The target is a stress-response A/B barrel domain-containing protein from the Bacteroidota/Chlorobiota group.

Target sequence: MLKHIVMFKLKEDYQGKDKSSLAKEIKEALEKLPSLIPQIKHYEVGINQLDDPRAYDIVLVSAFENKDELEIYRNHSAHKKTLEFILERALDAKVVDYFI

Starting nanobody, numbered sequentially along the chain: QVQLVESGGGLVQAGGSLRLSCAVSGRTSDINAVGWFRQAPGKEREFVATIILEYDIKLYADSVKGRFTISRDTAKNMVFLQMNSLKIEDTALYYCAVYLSSVSWRFYSASAYDYWGQGTQVTVSS

The predicted pose of the binder on its target:
């Protein structure tokens, strides 16, 4: 199993929407992907709920069978559309990939 | 090392168009994005646009969205910035820059880009 973990730091506002609204939109968009992309074995989206100046705003915790299955996910048209949506709203992202 | 050479700058009337080119050479296999930034005198370097090569995702500053288009020619290792409907406030030195990191996605931040060109001047007159 390959774990794919991504944390996003969001803009304070985008097109009149505040950070809380952006996080909810991103979570909703991400949560549509498991029904479209069969390679996803685990897919959890968390919104940060504790005040900390070091905290990121949203996390994806996902799992795939192997690297090839992750690449199928990365290249899926639904993923690319969702990633573009996120990157218009995010200032930074960090990625960690590891095998279990 | 990566080398970047910008071209296509010049003097243009407000409402006009210019196309900037960025030629990328050297060790190009590790490049994850190519971006355009601009700097007016006395101001900080400002994000304009970037293209994320793996996904062909294009990001724009709000001030240029709908007027500027970033594109690439992969065979020639070229990235372009088509600038339409130019305004006086678009006057700046325009830089292209490459982004190498595969685990951090700070595409809007100049400090996150690894190699820079010398810049090409764009001057918009009334």
């Amino acid at each position: 199993m390959l774990k794919h973990i991504v944390m996003f730091k969001l803009k304070e506002d985008y097109q009149g929407k505040d950070k809380s609204s952006l996080a909810k939109e991103i979570k909703e968009a991400l949560e549509k992907l498991p029904s479209l992309i069969p390679q996803i074995k685990h897919y959890e989206v968390g919104i940060n709920q504790l005040d900390d100046p070091r905290a990121y705003d949203i996390v994806l915790v996902s799992a795939f069978e192997n690297k090839d299955e992750l690449e199928i996910y990365r290249n899926h048209s639904a993923h690319k559309k969702t990633l573009e949506f996120i990157l218009e709203r995010a200032l930074d992202a960090k990625v960690v990939d590891y095998f279990i | 090392q990566v080398q970047l050479v910008e071209s296509g700058g010049g003097l243009v009337q407000a409402g006009g168009s210019l196309r900037l080119s960025c030629a990328v050479s050297g060790r190009t296999s590790d490049i994850n994005a190519v971006g355009w930034f601009r700097q007016a005198p006395g101001k900080e370097r400002e994000f304009v646009a970037t293209i994320i090569l793996e996904y062909d995702i294009k990001l724009y500053a709000d001030s240029v969205k709908g007027r500027f288009t970033i594109s690439r020619d992969t065979a020639k290792n070229m990235v372009f910035l088509q600038m339409n409907s130019l305004k006086i406030e678009d006057t700046a030195l325009y830089y292209c820059a490459v982004y190498l990191s595969s685990v951090s996605w700070r595409f809007y931040s100049a400090s996150a880009y690894d190699y820079w060109g010398q810049g090409t001047q764009v001057t918009v007159s009334s």

Nothing here is measured: all structures and effects on binding are model predictions.

## Mutant 1: S111E

Following S111E, the nanobody is predicted to bind about as tightly as the starting design, which remains the baseline. This CDR3 position makes no steady contact with the target as either serine or glutamate, so the added negative charge has no evident partner.

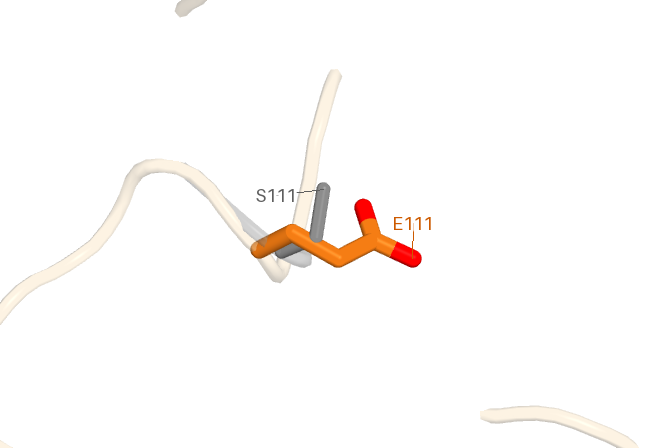
S111E, with no target residue close enough to draw; close-ups show old side chains in gray, new ones in orange and target residues in blue. Only one of the repeated predictions is pictured each time, with dashes for its possible hydrogen bonds; the discussion ignores those that don't recur across predictions.

## Mutant 2: L59M

Put simply, L59M makes the predicted binding far weaker, and the baseline stands. In CDR2, L59 rests against L87 and E88 on a target helix, whereas methionine keeps only the L87 contact. Both side chains are hydrophobic, which suggests that leucine's compact, branched shape matters too.

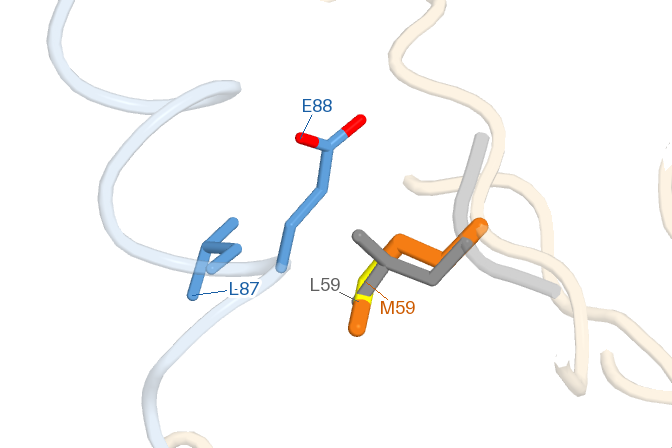
L59M beside target L87 and E88.

## Mutant 3: Y55W

Here is the call for Y55W: predicted binding is up, and this mutant becomes the baseline. The CDR2 tyrosine lies against target K80 and L83. Tryptophan keeps those contacts, extends to R74 and H79, and forms a hydrogen bond with the R74 backbone. Its larger ring system probably covers more of this helical surface, while the indole NH offers a suitable hydrogen-bond donor.

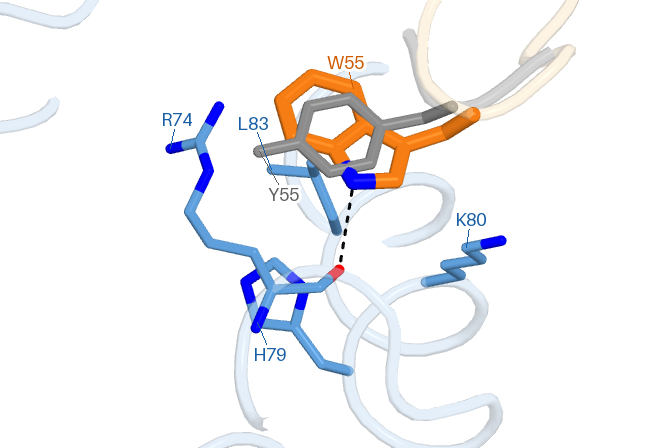
Y55W with target R74, H79, K80 and L83.

## Mutant 4: I57N and L59N

The I57N and L59N mutant is expected to bind far worse and is dropped. In the baseline, these CDR2 residues cover a stretch of target helix, I57 on L83 and E84, and L59 on L87 and E88. The mutant cannot be placed reliably on the target. Polar asparagines are plausibly poor partners for the target's leucines, though the two mutations cannot be judged separately.

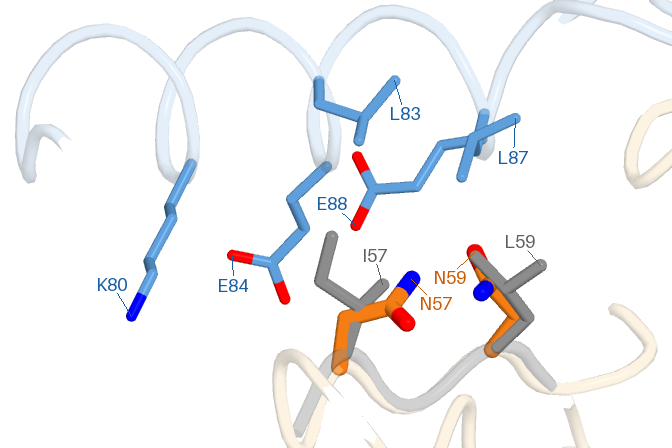
I57N and L59N, overlaid on the baseline pose, with target K80, L83, E84, L87 and E88.

## Mutant 5: Y108V

With Y108V, the nanobody is predicted to bind less tightly, so tyrosine stays. From CDR3, Y108 leans on target K11 and hydrogen-bonds to the backbone of L87. Valine, short and lacking a hydroxyl, does neither and only grazes target L91. Binder I57 gains a contact with L87, apparently too little to compensate.

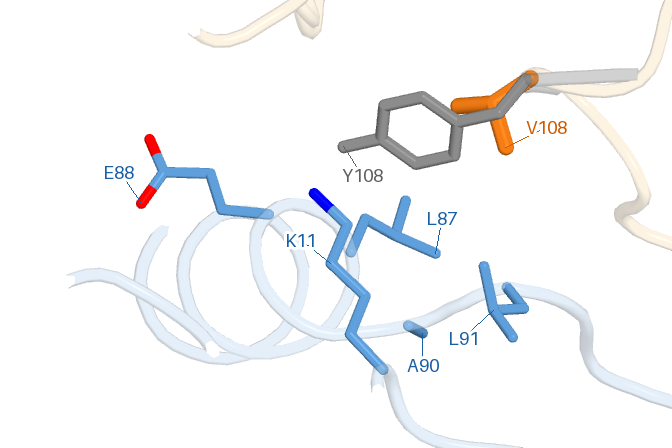
Y108V among target K11, L87, E88, A90 and L91.

## Mutant 6: K58F and Y108R

Put simply, K58F with Y108R gives much weaker predicted binding, and neither is kept. In CDR2, K58 only brushes target E84, and phenylalanine has no steady contact. R108 preserves the hydrogen bond to the L87 backbone, but replaces tyrosine's packing on target K11 with a positive charge near that lysine.

Elsewhere, binder I57 gains contact with L87 while L59 loses E88. Charge repulsion is a plausible contributor, but K58F may share the blame.

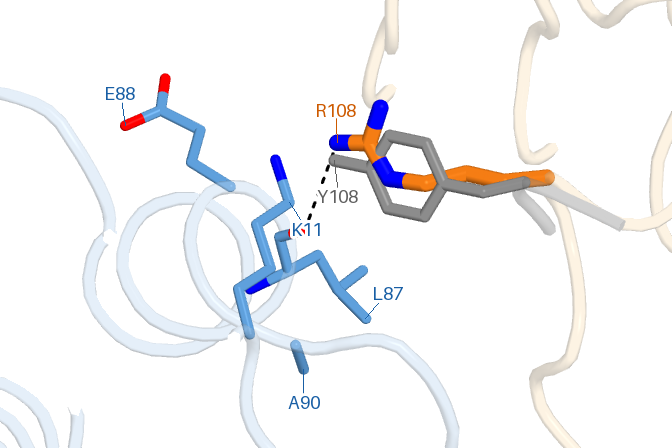
Y108R near target K11, L87, E88 and A90.

## Mutant 7: T28I

The call for T28I is that predicted binding is flat, leaving the baseline unchanged. Neither threonine nor isoleucine at this CDR1 position engages the target steadily. A more hydrophobic side chain presumably offers little without a surface to bury against.

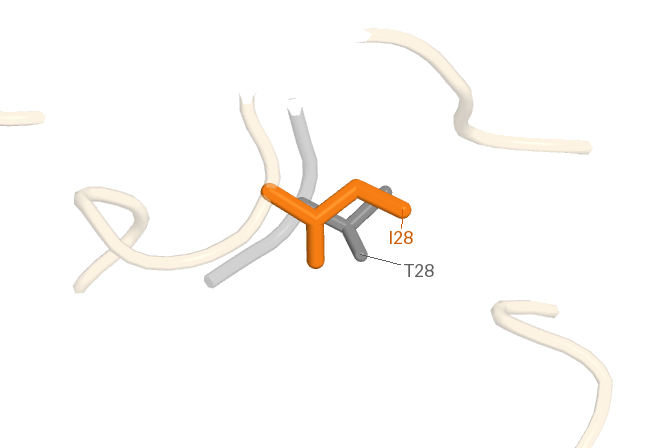
T28I, with no target residue near enough to show.

## Mutant 8: S102R

The S102R mutant brings no predicted gain or loss and is set aside. Although position 102 lies in CDR3, close in sequence to residues that meet the target, serine has no lasting contact there. Even the long, positively charged arginine finds none.

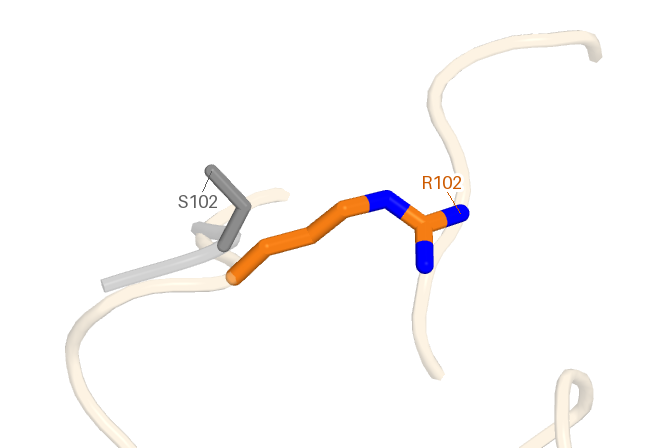
S102R, with no target residue within drawing range.

## Mutant 9: Y99L and S101R

Following Y99L and S101R, the nanobody is predicted to bind more tightly, and both enter the baseline. Neither CDR3 position has a steady target contact before or after. Further along the loop, contacts actually disappear: V103 loses its backbone hydrogen bond with target V95, S104 its hydrogen bond to K94, and W105 its packing on V95.

The contacts do not explain the gain. The loop may settle differently, and neither mutation can be credited alone.

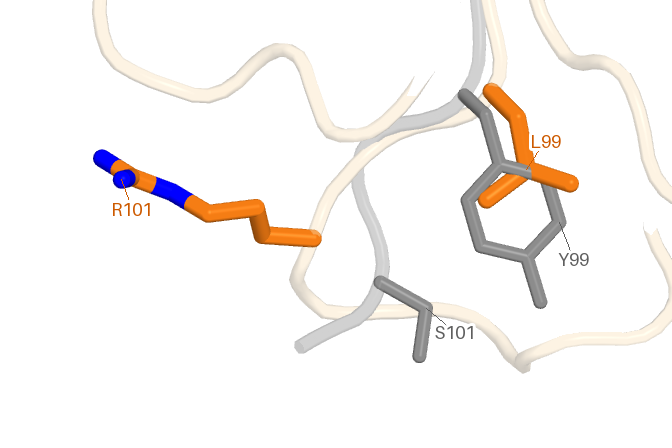
Y99L and S101R, with no target residue close enough to appear.

## Mutant 10: D114S

In short, D114S leaves the modelled grip on the target much as before, and the baseline holds. Neither aspartate nor serine at this position late in CDR3 has a steady target partner, so the lost negative charge seems unimportant to the interface.

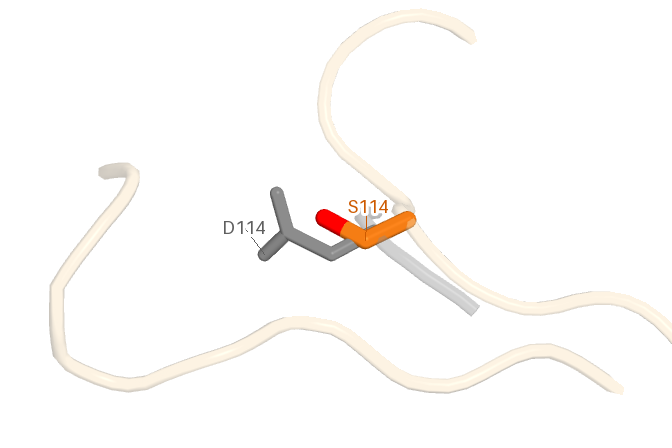
D114S, with no target residue near enough to draw.

## Mutant 11: S109P

Here is the call for S109P: computed binding is flat, and serine is retained. Proline restricts the backbone right beside Y108 in CDR3, but, like serine, it makes no steady contact with the target. The loop appears to tolerate the restriction without benefiting from it.

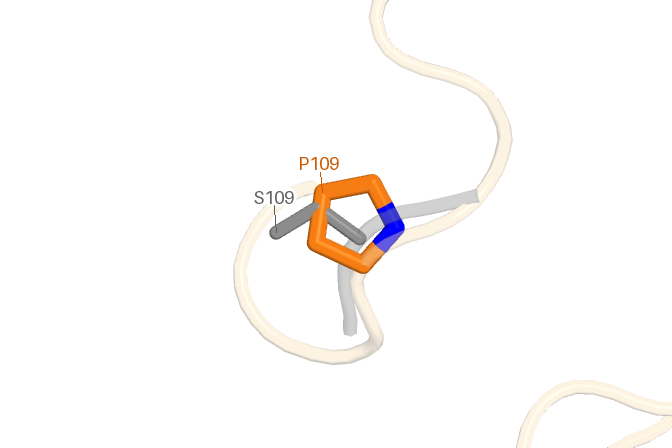
S109P, with no target residue close enough to include.

## Mutant 12: V103G

The V103G mutant is predicted to bind better and becomes the new baseline. In CDR3, V103 has had no steady target contact since Y99L and S101R came in, and glycine makes none either. Glycine permits backbone angles that valine disfavors and might ease strain in the loop, but the contacts offer no explanation.

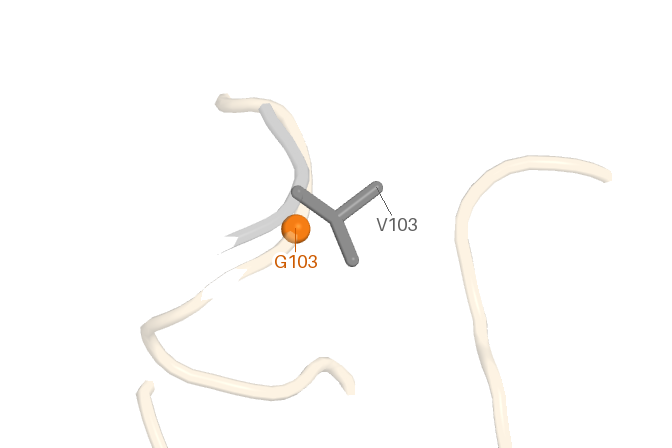
V103G, with no target residue in range to show.

## Mutant 13: D56E and I57V

After D56E and I57V, the nanobody is expected to bind less tightly, so both are discarded. CDR2 position 56 has no steady target contact with either acidic residue. Valine at 57, a carbon shorter than isoleucine, keeps target E84 but loses L83, and binder W55 loses contact with H79. Reduced hydrophobic packing is a likely cause, although an effect of D56E cannot be excluded.

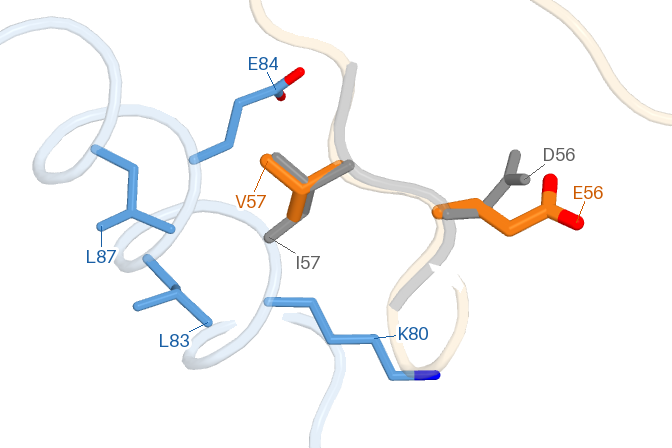
D56E and I57V, with target K80, L83, E84 and L87.

## Mutant 14: L59E

Put simply, L59E makes the nanobody stick far less well in the prediction, and leucine stays. The packing of L59 on target L87 and E88 gives way to a complex with no dependable pose. Glutamate would bring a negative charge against a leucine and close to the acidic E84 and E88. Since methionine also fares badly, this site seems to need both nonpolar chemistry and a particular shape.

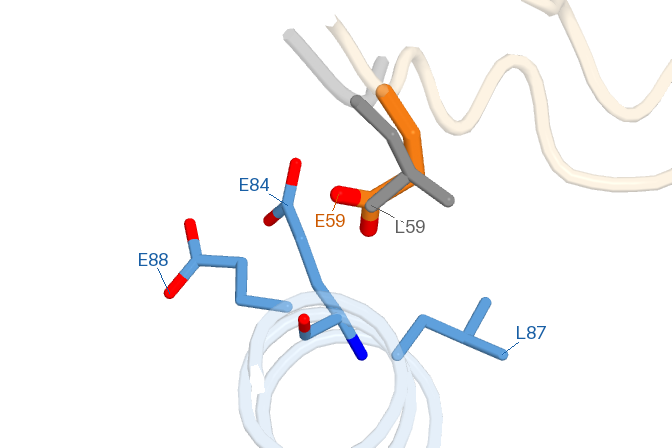
L59E near target E84, L87 and E88.

## Mutant 15: I57F

The call for I57F is that predicted binding is down, so the baseline keeps isoleucine. Phenylalanine retains target L83 and E84 and also reaches K80 and L87. However, binder W55 loses its hydrogen bond to the R74 backbone and its contact with H79. The bulky ring may displace the tryptophan, illustrating how extra contacts at one position can cost a neighbor its fit.

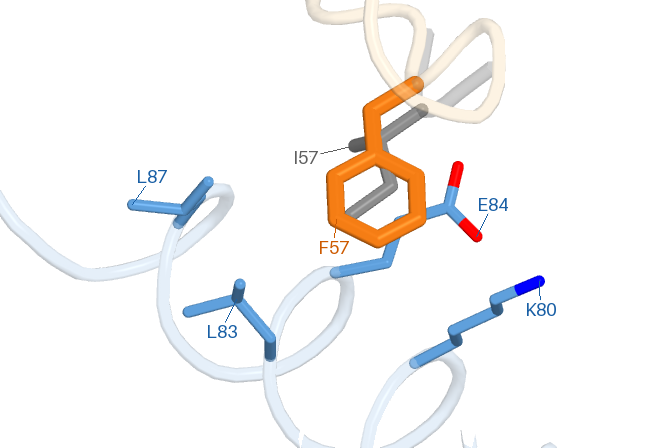
I57F against target K80, L83, E84 and L87.

## Mutant 16: I57H and R106Y

The I57H and R106Y mutant is predicted to bind far worse and is not carried forward. In the baseline, I57 sits on target L83 and E84, while R106 in CDR3 lies against D92 on a target strand. The mutant has no well-defined position on the target. Histidine puts a polar ring where isoleucine fits, and tyrosine removes a positive charge beside an aspartate; either or both could be responsible.

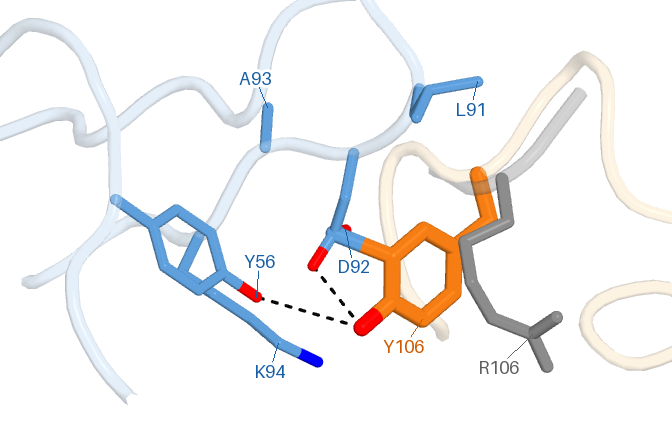
R106Y with target Y56, L91, D92, A93 and K94.

## Mutant 17: Y108S

Following Y108S, the nanobody is predicted to hold the target less tightly, and the baseline remains. Serine loses tyrosine's packing on target K11 and its hydrogen bond to the L87 backbone, leaving no steady contact. Binder W55 also loses H79. A hydroxyl alone seems insufficient, probably because the ring supplies both reach and packing surface.

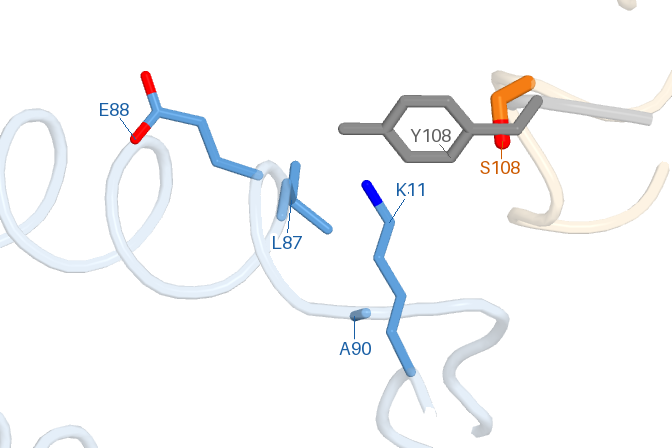
Y108S with target K11, L87, E88 and A90.

## Mutant 18: K58R and F107L

Put simply, K58R with F107L leaves predicted binding about where it was, and neither is adopted. Arginine at 58 skims target E84 just as lysine does, and leucine at CDR3 position 107 takes over phenylalanine's contact with L87. Both swaps preserve the general chemistry. Binder W55 loses H79 here too, suggesting that this contact alone is not decisive.

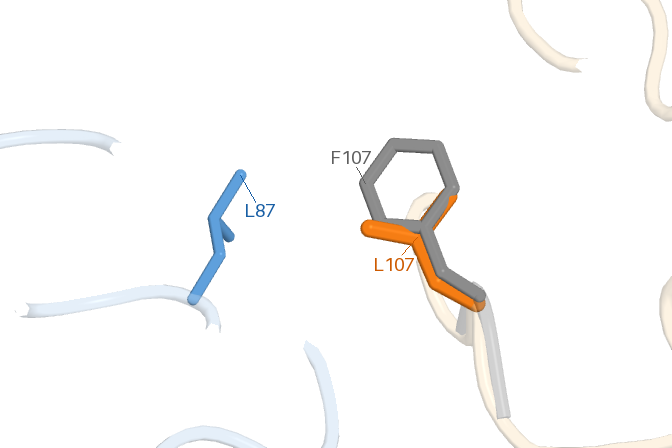
F107L beside target L87.

## What the predictions favor

The best design is mutant 12, which carries Y55W, Y99L, S101R and V103G. It is predicted to bind far better than the starting nanobody, with a confidently modelled interface.

Final sequence: QVQLVESGGGLVQAGGSLRLSCAVSGRTSDINAVGWFRQAPGKEREFVATIILEWDIKLYADSVKGRFTISRDTAKNMVFLQMNSLKIEDTALYYCAVLLRSGSWRFYSASAYDYWGQGTQVTVSS

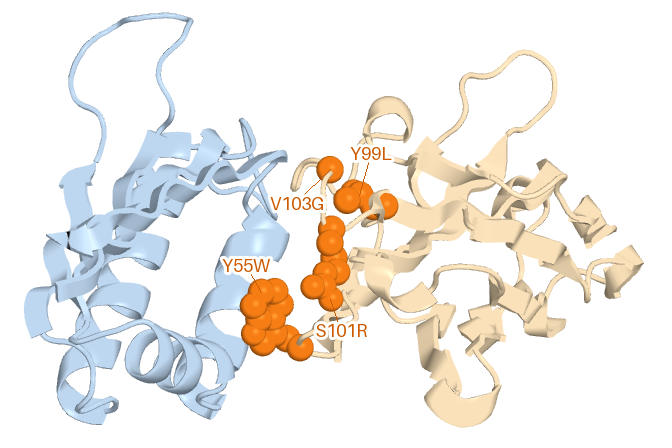
The final complex, with the target in pale blue, the binder in pale orange and side chains that differ from the start as orange spheres.

The predictions favor close nonpolar packing along the target's helical surface from R74 to E88. On the binder, that means a large aromatic hydrogen-bond donor, tryptophan, at 55, and branched aliphatic residues at 57 and 59: isoleucine against target L83 and E84, and leucine against L87 and E88. In CDR3, tyrosine at 108 is preferred for spanning target K11 and the L87 backbone, while position 107 appears to accept phenylalanine or leucine against L87.

Around this core, binder W105 meets target A93 and R106 meets D92. Binder E54 forms a salt bridge with R74, despite lying near the like-charged E71, and framework K65 pairs with E88 and hydrogen-bonds to Y14. None of these binder residues is tested alone. Leucine at 99 with arginine at 101, followed by glycine at 103, is also favored, apparently for indirect reasons.

The predictions argue against polar or acidic residues at 57 and 59, resizing I57, replacing L59 even with methionine, and putting a small residue, or probably a positive charge, at 108.